The target is the KH type-2 domain of the GTPase Era from Coxiella burnetii.

Target sequence: LGQEIPYSLAVTLIEFRKEEKIIRISAVIWVEKKSQKGIVIGKGGERLKRVGTNARLDMEKWFGKRVFLQLWVKVKS

Starting nanobody, numbered sequentially along its chain: EVQLVESGGGLVQPGGSLRLSCAASDYGYNSLLMGWYRQAPGKGREFVAAISRSGSTVYADSVKGRFTISRDNSKNTVYLQMNSLRAEDTAVYYCAALFLDFVLRVYWGQGTQVTVSS

The predicted pose of the binder on its target:
Amino acid sequence: LGQEIPYSLAVTLIEFRKEEKIIRISAVIWVEKKSQKGIVIGKGGERLKRVGTNARLDMEKWFGKRVFLQLWVKVKS
Amino acid sequence: EVQLVESGGGLVQPGGSLRLSCAASDYGYNSLLMGWYRQAPGKGREFVAAISRSGSTVYADSVKGRFTISRDNSKNTVYLQMNSLRAEDTAVYYCAALFLDFVLRVYWGQGTQVTVSS
Repeated sequence: LGQEIPYSLAVTLIEFRKEEKIIRISAVIWVEKKSQKGIVIGKGGERLKRVGTNARLDMEKWFGKRVFLQLWVKVKS
Repeated sequence: EVQLVESGGGLVQPGGSLRLSCAASDYGYNSLLMGWYRQAPGKGREFVAAISRSGSTVYADSVKGRFTISRDNSKNTVYLQMNSLRAEDTAVYYCAALFLDFVLRVYWGQGTQVTVSS
């Protein structure tokens, strides 16, 4: 009841570890269809780049440390 | 719905141990990361430890080697084992669940008080 929206875009971590001065995080955003991948990424990759930059900055505030963040978008097989 | 309920706080002497528990709703337990934060009187909320769904962990430098975060998937529960407690560990400890959607979203529990005093 009203929870389908959080499950329409699944995100999984593939890397989460602390290095000497930085926390490394890599995550995959899973979409159902290739057309959805284009929407998430945006024209020329602009949306994904913006989402990644904002998330990294929020995570840096959250952890109190520098963060290296990689985001990937993949279609569920 | 995200629900996070902490327990296990209390009064303990320096050098002692406590184990905090965070029971999470199914949705909260499946977040990107779960973790613990703490807030001492007059200070901001400070990161303590985080754990991923696969069990990868990160600790704040101030607690590394003394605290251990873990999870029990059968109970949807995340734990913080706190050993060698010091007075500076006195704080309200909050369980947190982190989601990355289009923005980073954070949900907090109500907090549990830990007091380290002789």

All structures and binding outcomes here are computed predictions, not measurements.

## Mutant 1

In which direction do serine in place of the nanobody's Leu33 and aspartate in place of its Ser56 push binding?

Prediction: Sharply downward, so the starting design remains the parent, the best so far and the base for the next swaps. In the parent, Leu33 rests against target Leu13 and Phe16, and Ser56 also meets that phenylalanine. The mutant cannot be placed reliably, perhaps because a small polar group and a charge suit this hydrophobic patch poorly.

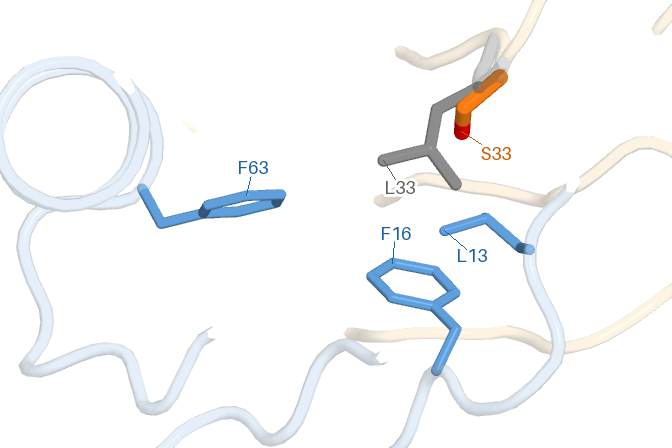
Serine in place of Leu33, overlaid on the parent's pose, with the old side chain gray, the new one orange, and target Leu13, Phe16 and Phe63 blue. The close-ups each come from a single predicted structure, whose polar contacts are dashed; the text follows the consensus of the predictions, so the two can differ.

## Mutant 2

What happens to affinity with tyrosine in place of both Leu33 and Ser52, and leucine in place of Phe102?

Prediction: It falls steeply, and no dependable binding arrangement emerges. The parent's Leu33 and, more lightly, Ser52 touch target Leu13 and Phe16, while its Phe102 meets target Leu9 and Arg47. Two new rings may overcrowd the patch around Phe16.

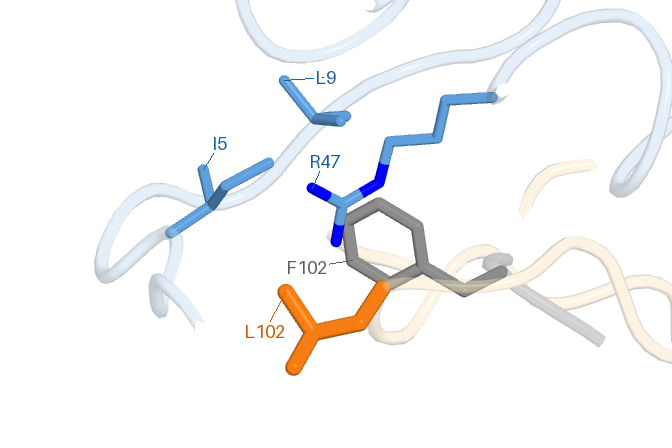
Leucine in place of Phe102, near target Ile5, Leu9 and Arg47.

## Mutant 3

True or false: leucine in place of both Tyr27 and Val58, with isoleucine in place of Leu98, changes binding very little?

Prediction: False; binding deteriorates. In the parent, Tyr27 contacts target Tyr7, Val58 lies against target Phe16, Arg17, Lys18 and Ile23, and Leu98 meets target Trp62. The new residues are all hydrophobic, so shape may be the difficulty, but their placement is too uncertain to tell.

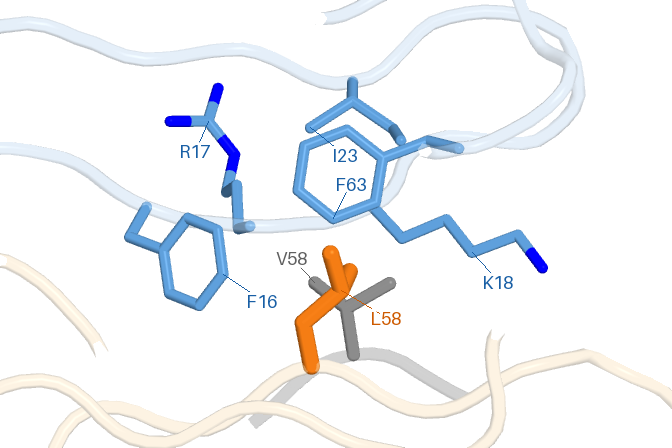
Leucine in place of Val58, near target Phe16, Arg17, Lys18 and Ile23.

## Mutant 4

Would you expect lysine in place of Arg53 and methionine in place of Leu98 to loosen the binder's hold?

Prediction: No, they tighten it, and this mutant becomes the parent. Binder position 53 has no lasting contact before or after, and Met98 touches target Trp62 as leucine did. Flexible methionine may fit more comfortably, but the contacts do not explain the gain: binder Tyr37 even loses a hydrogen bond to that tryptophan.

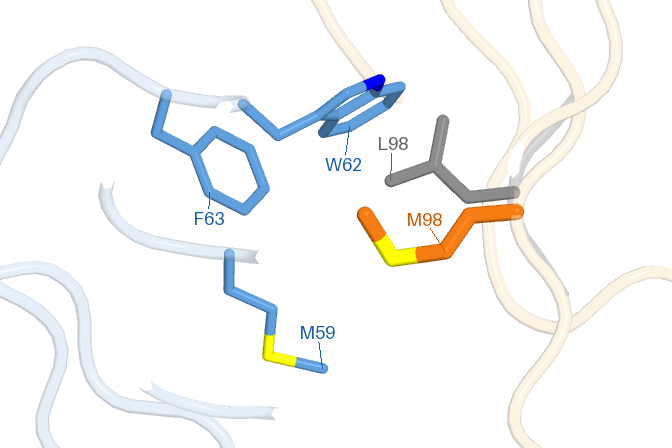
Methionine in place of Leu98, beside target Met59, Trp62 and Phe63.

## Mutant 5

Will the target be bound less tightly with lysine in place of Tyr29, isoleucine in place of Met98 and glycine in place of Asp101?

Prediction: Yes, far less tightly. Binder position 29 still lacks a steady contact, and Ile98 still meets target Trp62. Asp101 brushes target Tyr7, Ser8 and Leu9, whereas glycine grazes target Val11. These small differences explain little, though glycine may make the binder's CDR3 loop too mobile.

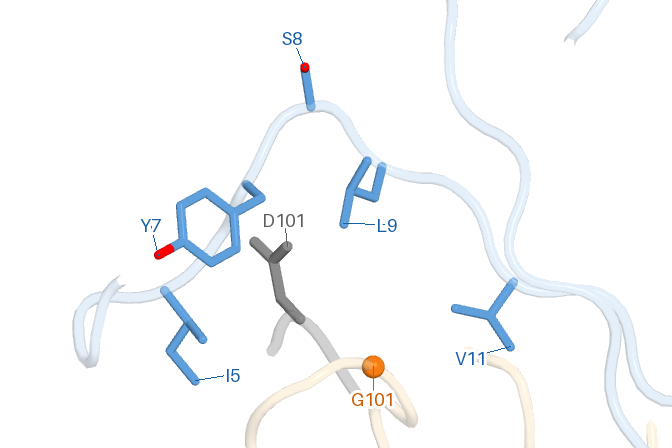
Glycine in place of Asp101, near target Tyr7, Ser8, Leu9 and Val11.

## Mutant 6

Is binding preserved with methionine in place of Leu32, leucine in place of Phe102 and isoleucine in place of Val106?

Prediction: Preserved and improved, so all three swaps enter the parent. Met32 keeps target Val11 and Leu13 but leaves Thr12. Leu102 keeps target Leu9 while exchanging Val40 and Arg47 for Leu1 and Val51, and Ile106 stays on target Trp62, which binder Met98 leaves. Binder Tyr27 now meets target Ser8, and hydrogen bonds form from the binder's Tyr59 backbone to target Lys18 and from its Asp101 to the backbone of target Leu9. The gain may reflect this wider resettling.

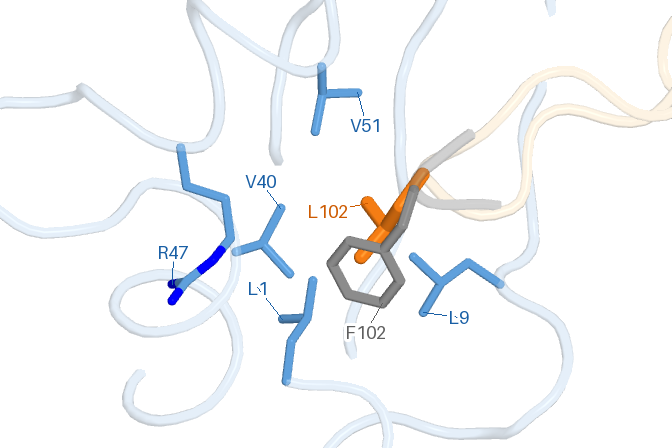
Leucine in place of Phe102, among target Leu1, Leu9, Val40, Arg47 and Val51.

## Mutant 7

Which way does binding move with tyrosine in place of Ile51 and threonine in place of Leu100?

Prediction: Far downward, with no convincing fit to the target. The parent's Ile51 only skims target Phe16, while its Leu100 presses against target Leu71. Shorter, more polar threonine may weaken that hydrophobic contact, or the bulky tyrosine may distort CDR2.

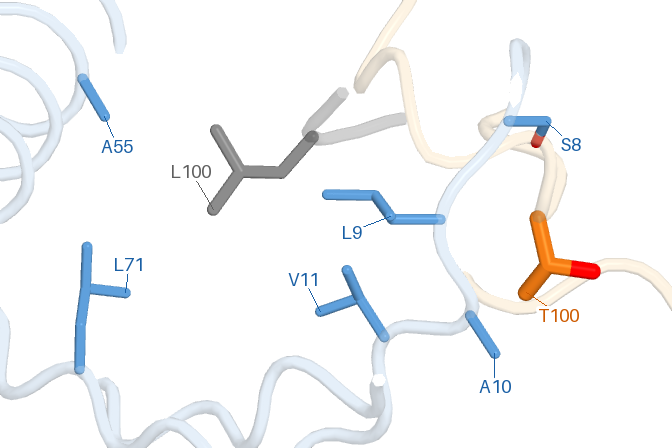
Threonine in place of Leu100, overlaid on the parent's pose near target Leu9, Val11, Ala55 and Leu71.

## Mutant 8

What do tryptophan in place of Ser56, asparagine in place of Thr57 and valine in place of Met98 do to affinity?

Prediction: They lower it greatly, leaving the complex ill defined. The parent's Ser56 and, faintly, Thr57 touch target Phe16, and its Met98 leans on target Phe63. Rigid tryptophan may be hard to accommodate, and valine may lack methionine's reach.

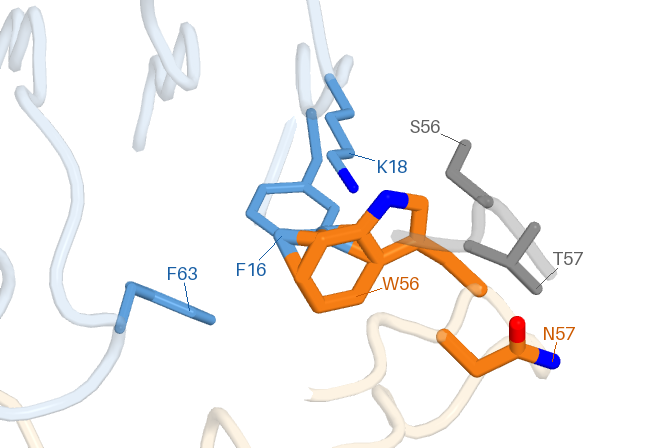
Tryptophan in place of Ser56 and asparagine in place of Thr57, with target Phe16, Lys18 and Phe63.

## Mutant 9

True or false: binding hardly changes with lysine in place of Tyr29, alanine in place of Ser31 and phenylalanine in place of Met32?

Prediction: False; it deteriorates badly. Binder positions 29 and 31 make no stable contact either way. Phe32 keeps target Val11 and Leu13 and adds Ile25, Ala27 and Met59. However, binder Leu33 shifts from target Leu13 to Trp62 and Phe63, and binder Tyr27 stops resting on target Ser8. The ring may gain contacts by displacing its neighbours.

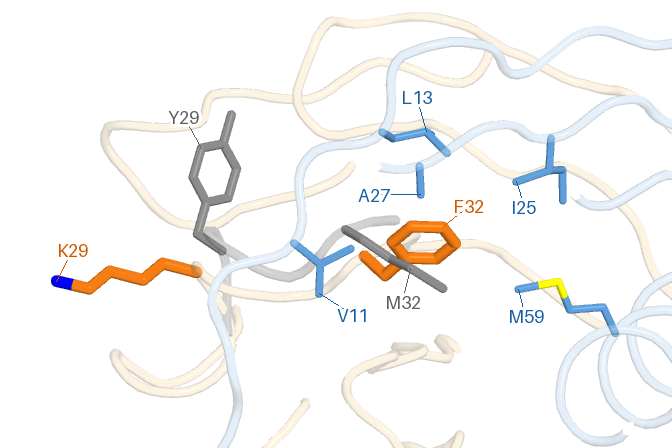
Phenylalanine in place of Met32 and lysine in place of Tyr29, with target Val11, Leu13, Ile25, Ala27 and Met59.

## Mutant 10

Would you expect aspartate in place of Val58, tyrosine in place of Leu100 and valine in place of Leu104 to loosen the hold?

Prediction: Yes, severely, and the binder finds no clear position. In the parent, Val58 sits against target Phe16 through Lys18 and Ile23, Leu100 against target Leu71, and Leu104 against target Asp58 and Met59. Partly burying an aspartate may be costly despite the nearby positive charges, though either other swap could contribute.

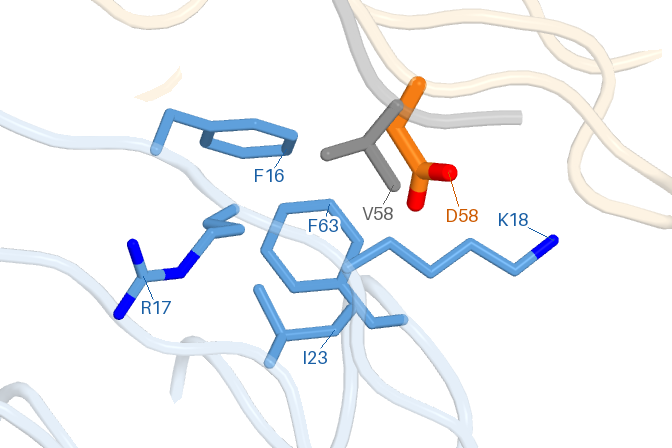
Aspartate in place of Val58, near target Phe16, Arg17, Lys18 and Ile23.

## Mutant 11

Will the target be held less tightly with methionine in place of Tyr27, glycine in place of Leu100 and glutamate in place of Asp101?

Prediction: Yes, much less tightly. The parent hydrogen-bonds through Tyr27 to target Ser8 and through Asp101 to the backbone of target Leu9. The new contacts are uncertain, but methionine lacks tyrosine's hydroxyl and glycine offers target Leu71 no side chain, so several supports probably weaken together.

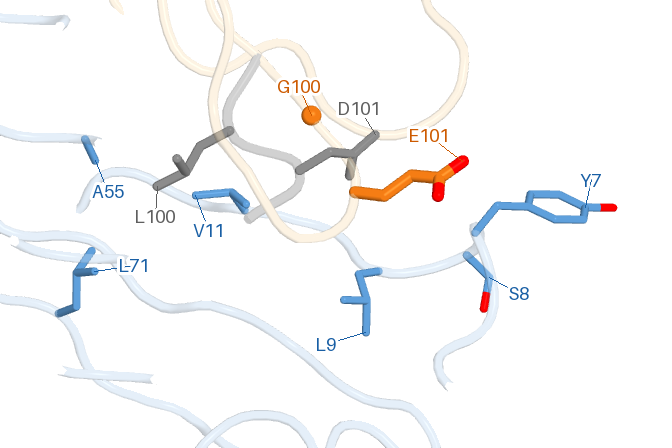
Glutamate in place of Asp101 and glycine in place of Leu100, near target Ser8, Leu9 and Leu71.

## Mutant 12

Is binding maintained with phenylalanine in place of Tyr27, leucine in place of Val58 and glutamine in place of Leu104?

Prediction: No, it is reduced. Phe27, lacking the hydroxyl, loses target Ser8, Leu58 loses target Arg17, and polar Gln104 leaves target Asp58 and Met59. The hydrogen bonds from binder Tyr59 and Asp101 also disappear, so both polar and hydrophobic losses probably matter.

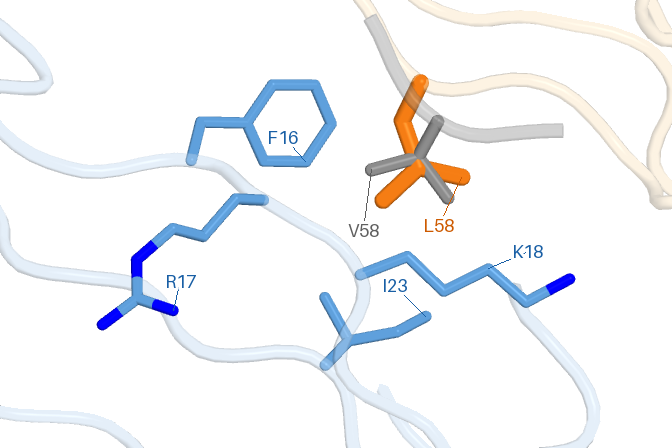
Leucine in place of Val58, beside target Phe16, Arg17, Lys18 and Ile23.

## Mutant 13

In which direction do isoleucine in place of Ser56, tyrosine in place of Met98 and threonine in place of Asp101 push binding?

Prediction: Steeply downward, with no trustworthy model of the complex. The parent's three residues meet target Phe16, Phe63 and the Ser8–Leu9 loop, respectively. Tyrosine may crowd target Phe63, and threonine may not reproduce aspartate's hydrogen bond to the loop.

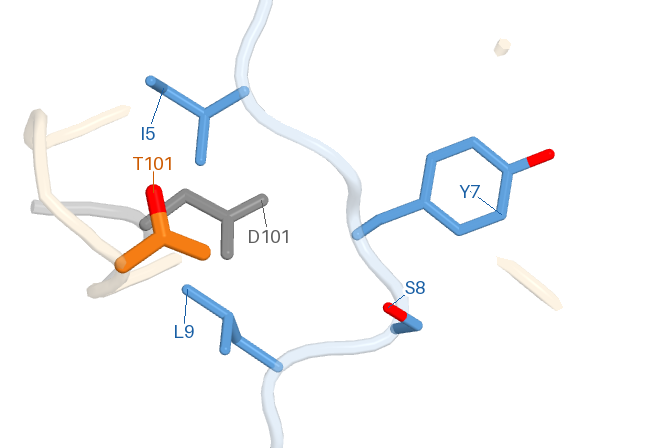
Threonine in place of Asp101, near target Tyr7, Ser8 and Leu9.

## Mutant 14

How does affinity respond to tryptophan in place of Tyr27, valine in place of Leu102 and leucine in place of Ile106?

Prediction: It drops sharply. Trp27 loses the hydrogen bond to target Ser8, and Val102 merely grazes target Ile5 and Val51, giving up Leu1 and Leu9. Leu106 keeps target Trp62, but binder Asp101 loses its bond to the target backbone. A weaker grip on the Ser8–Leu9 loop is a plausible cause.

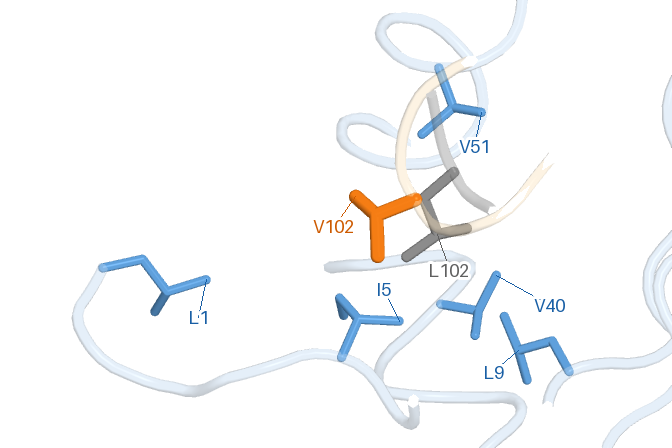
Valine in place of Leu102, among target Leu1, Ile5, Leu9 and Val51.

## Mutant 15

True or false: leucine in place of Met32, with glycine in place of both Ser54 and Asp101, leaves binding about the same?

Prediction: False; binding weakens. Leu32 retains target Val11 and Leu13, and binder position 54 has no steady partner in either form. Gly101 makes only glancing contacts where aspartate hydrogen-bonded to target Leu9, and binder Leu102 also slips off that leucine. These losses may account for the decline.

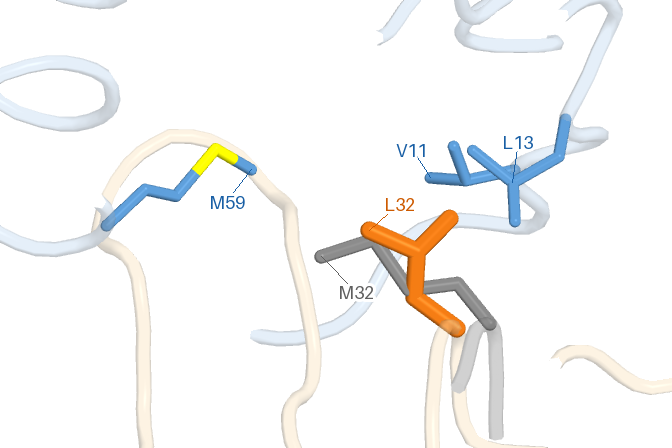
Leucine in place of Met32, beside target Val11, Leu13 and Met59.

## Mutant 16

Would you expect a looser hold with valine in place of Ala50, serine in place of Tyr59 and glutamate in place of Asp101?

Prediction: Yes, it loosens. Val50 touches target Phe63 as well as Phe16, but Ser59 loses the backbone hydrogen bond to target Lys18, and Glu101 loses the bond to target Leu9. Since glutamate keeps aspartate's charge, that bond seems to depend on side-chain length.

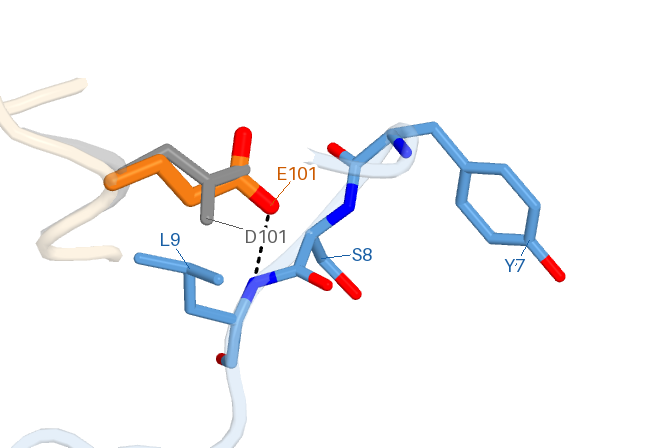
Glutamate in place of Asp101, beside target Tyr7, Ser8 and Leu9.

## Mutant 17

Will binding be less tight with tyrosine in place of both Met32 and Leu33, and serine in place of Asp101?

Prediction: Yes, by a wide margin, and how the partners meet becomes unclear. The parent's Met32 and Leu33 together cover target Val11, Leu13 and Phe16, where adjacent rings may be too bulky. Serine may also fall short of the target backbone that Asp101 reaches.

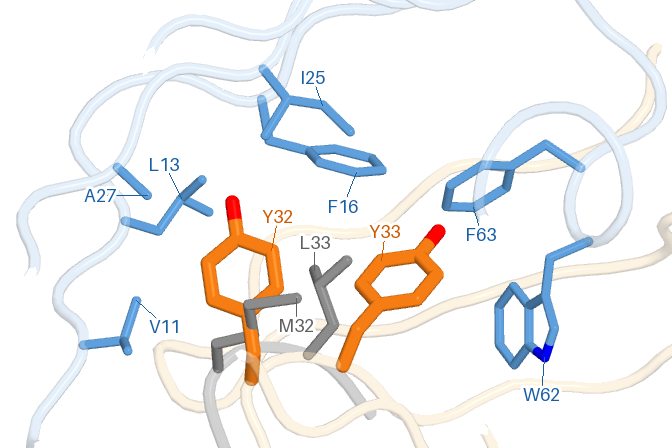
Tyrosine in place of both Met32 and Leu33, near target Val11, Leu13, Phe16, Trp62 and Phe63.

## Mutant 18

Is binding preserved with methionine in place of Ser56, valine in place of Thr57 and tyrosine in place of Leu102?

Prediction: Preserved and improved, making this mutant the parent. Where serine met only target Phe16, Met56 lies along target Leu13, Ile14, Glu15 and Phe16, and binder Ser52 settles onto the same leucine. Val57, like threonine, just skims target Phe16. Tyr102 keeps target Leu9 and trades Leu1 and Val51 for Val40. Methionine's long, flexible chain plausibly suits this strand, although its effect is not isolated.

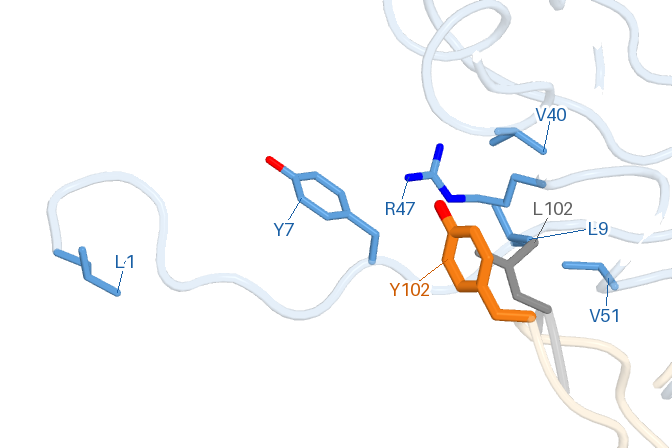
Tyrosine in place of Leu102, among target Leu1, Leu9, Val40 and Val51.

## Mutant 19

Which way do proline in place of Val57, isoleucine in place of Leu100 and tryptophan in place of Tyr102 push binding?

Prediction: Strongly downward. Pro57 still grazes target Phe16, and Trp102 adds contacts with target Pro6 and Arg47, including a hydrogen bond to the proline's backbone. Yet Ile100 only brushes target Leu71 and nearby residues, binder Met98 leaves target Phe63, and binder Asp101 loses its bond to target Leu9. Altered branching or extra bulk may unseat CDR3.

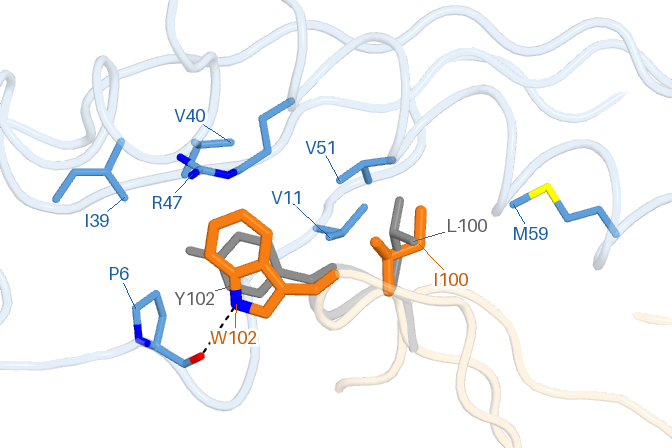
Tryptophan in place of Tyr102 and isoleucine in place of Leu100, near target Pro6, Val11, Val40 and Arg47.

## What the predictions favor

The best design is mutant 18, which combines the swaps of mutants 4, 6 and 18. It has a confidently modelled interface and is predicted to bind far better than the starting nanobody.

Final sequence: EVQLVESGGGLVQPGGSLRLSCAASDYGYNSMLMGWYRQAPGKGREFVAAISKSGMVVYADSVKGRFTISRDNSKNTVYLQMNSLRAEDTAVYYCAAMFLDYVLRIYWGQGTQVTVSS

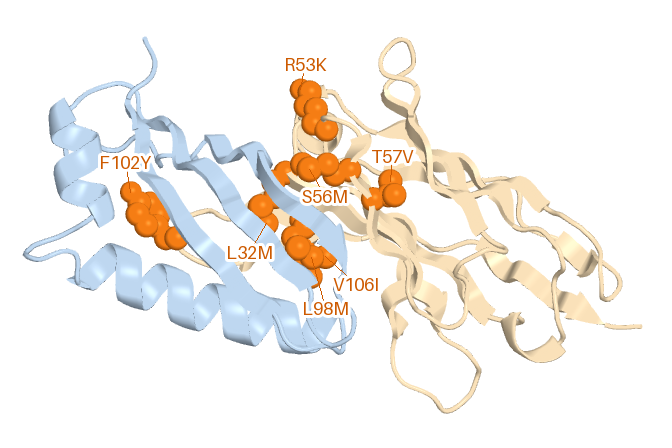
The final complex, with the target pale blue, the binder pale orange and side chains that differ from the start as orange spheres.

Because every mutant combines swaps, preferences at single positions are inferences. Along the target strand from Val11 to Lys18, the predictions favor nonaromatic hydrophobic side chains on the binder: Met32, Leu33, Ala50, Met56 and Val58. Target Lys18 also takes a salt bridge from binder Asp61 and a hydrogen bond from the backbone of binder Tyr59.

Against the target helix bearing Met59, Trp62 and Phe63, they favor the binder's Met98, Leu104 and Ile106, supported by its framework aromatics Tyr37, Phe47 and Trp108. Binder Leu100 supplies the hydrophobic contact with target Leu71.

At the target's Ser8–Leu9 loop, they favor precisely placed hydrogen bonds from binder Tyr27 and Asp101. Binder position 102 appears more tolerant, with leucine and tyrosine each covering target Leu9 in an improved design.

The predictions disfavor mutants with rings at binder positions 32 or 33, a charge or a longer chain at 58, beta-branched or aromatic residues at 98, or replacements for Tyr27, Leu100, Asp101 or Leu104. Added contacts appear to help when the existing hydrogen bonds and hydrophobic anchors stay in place.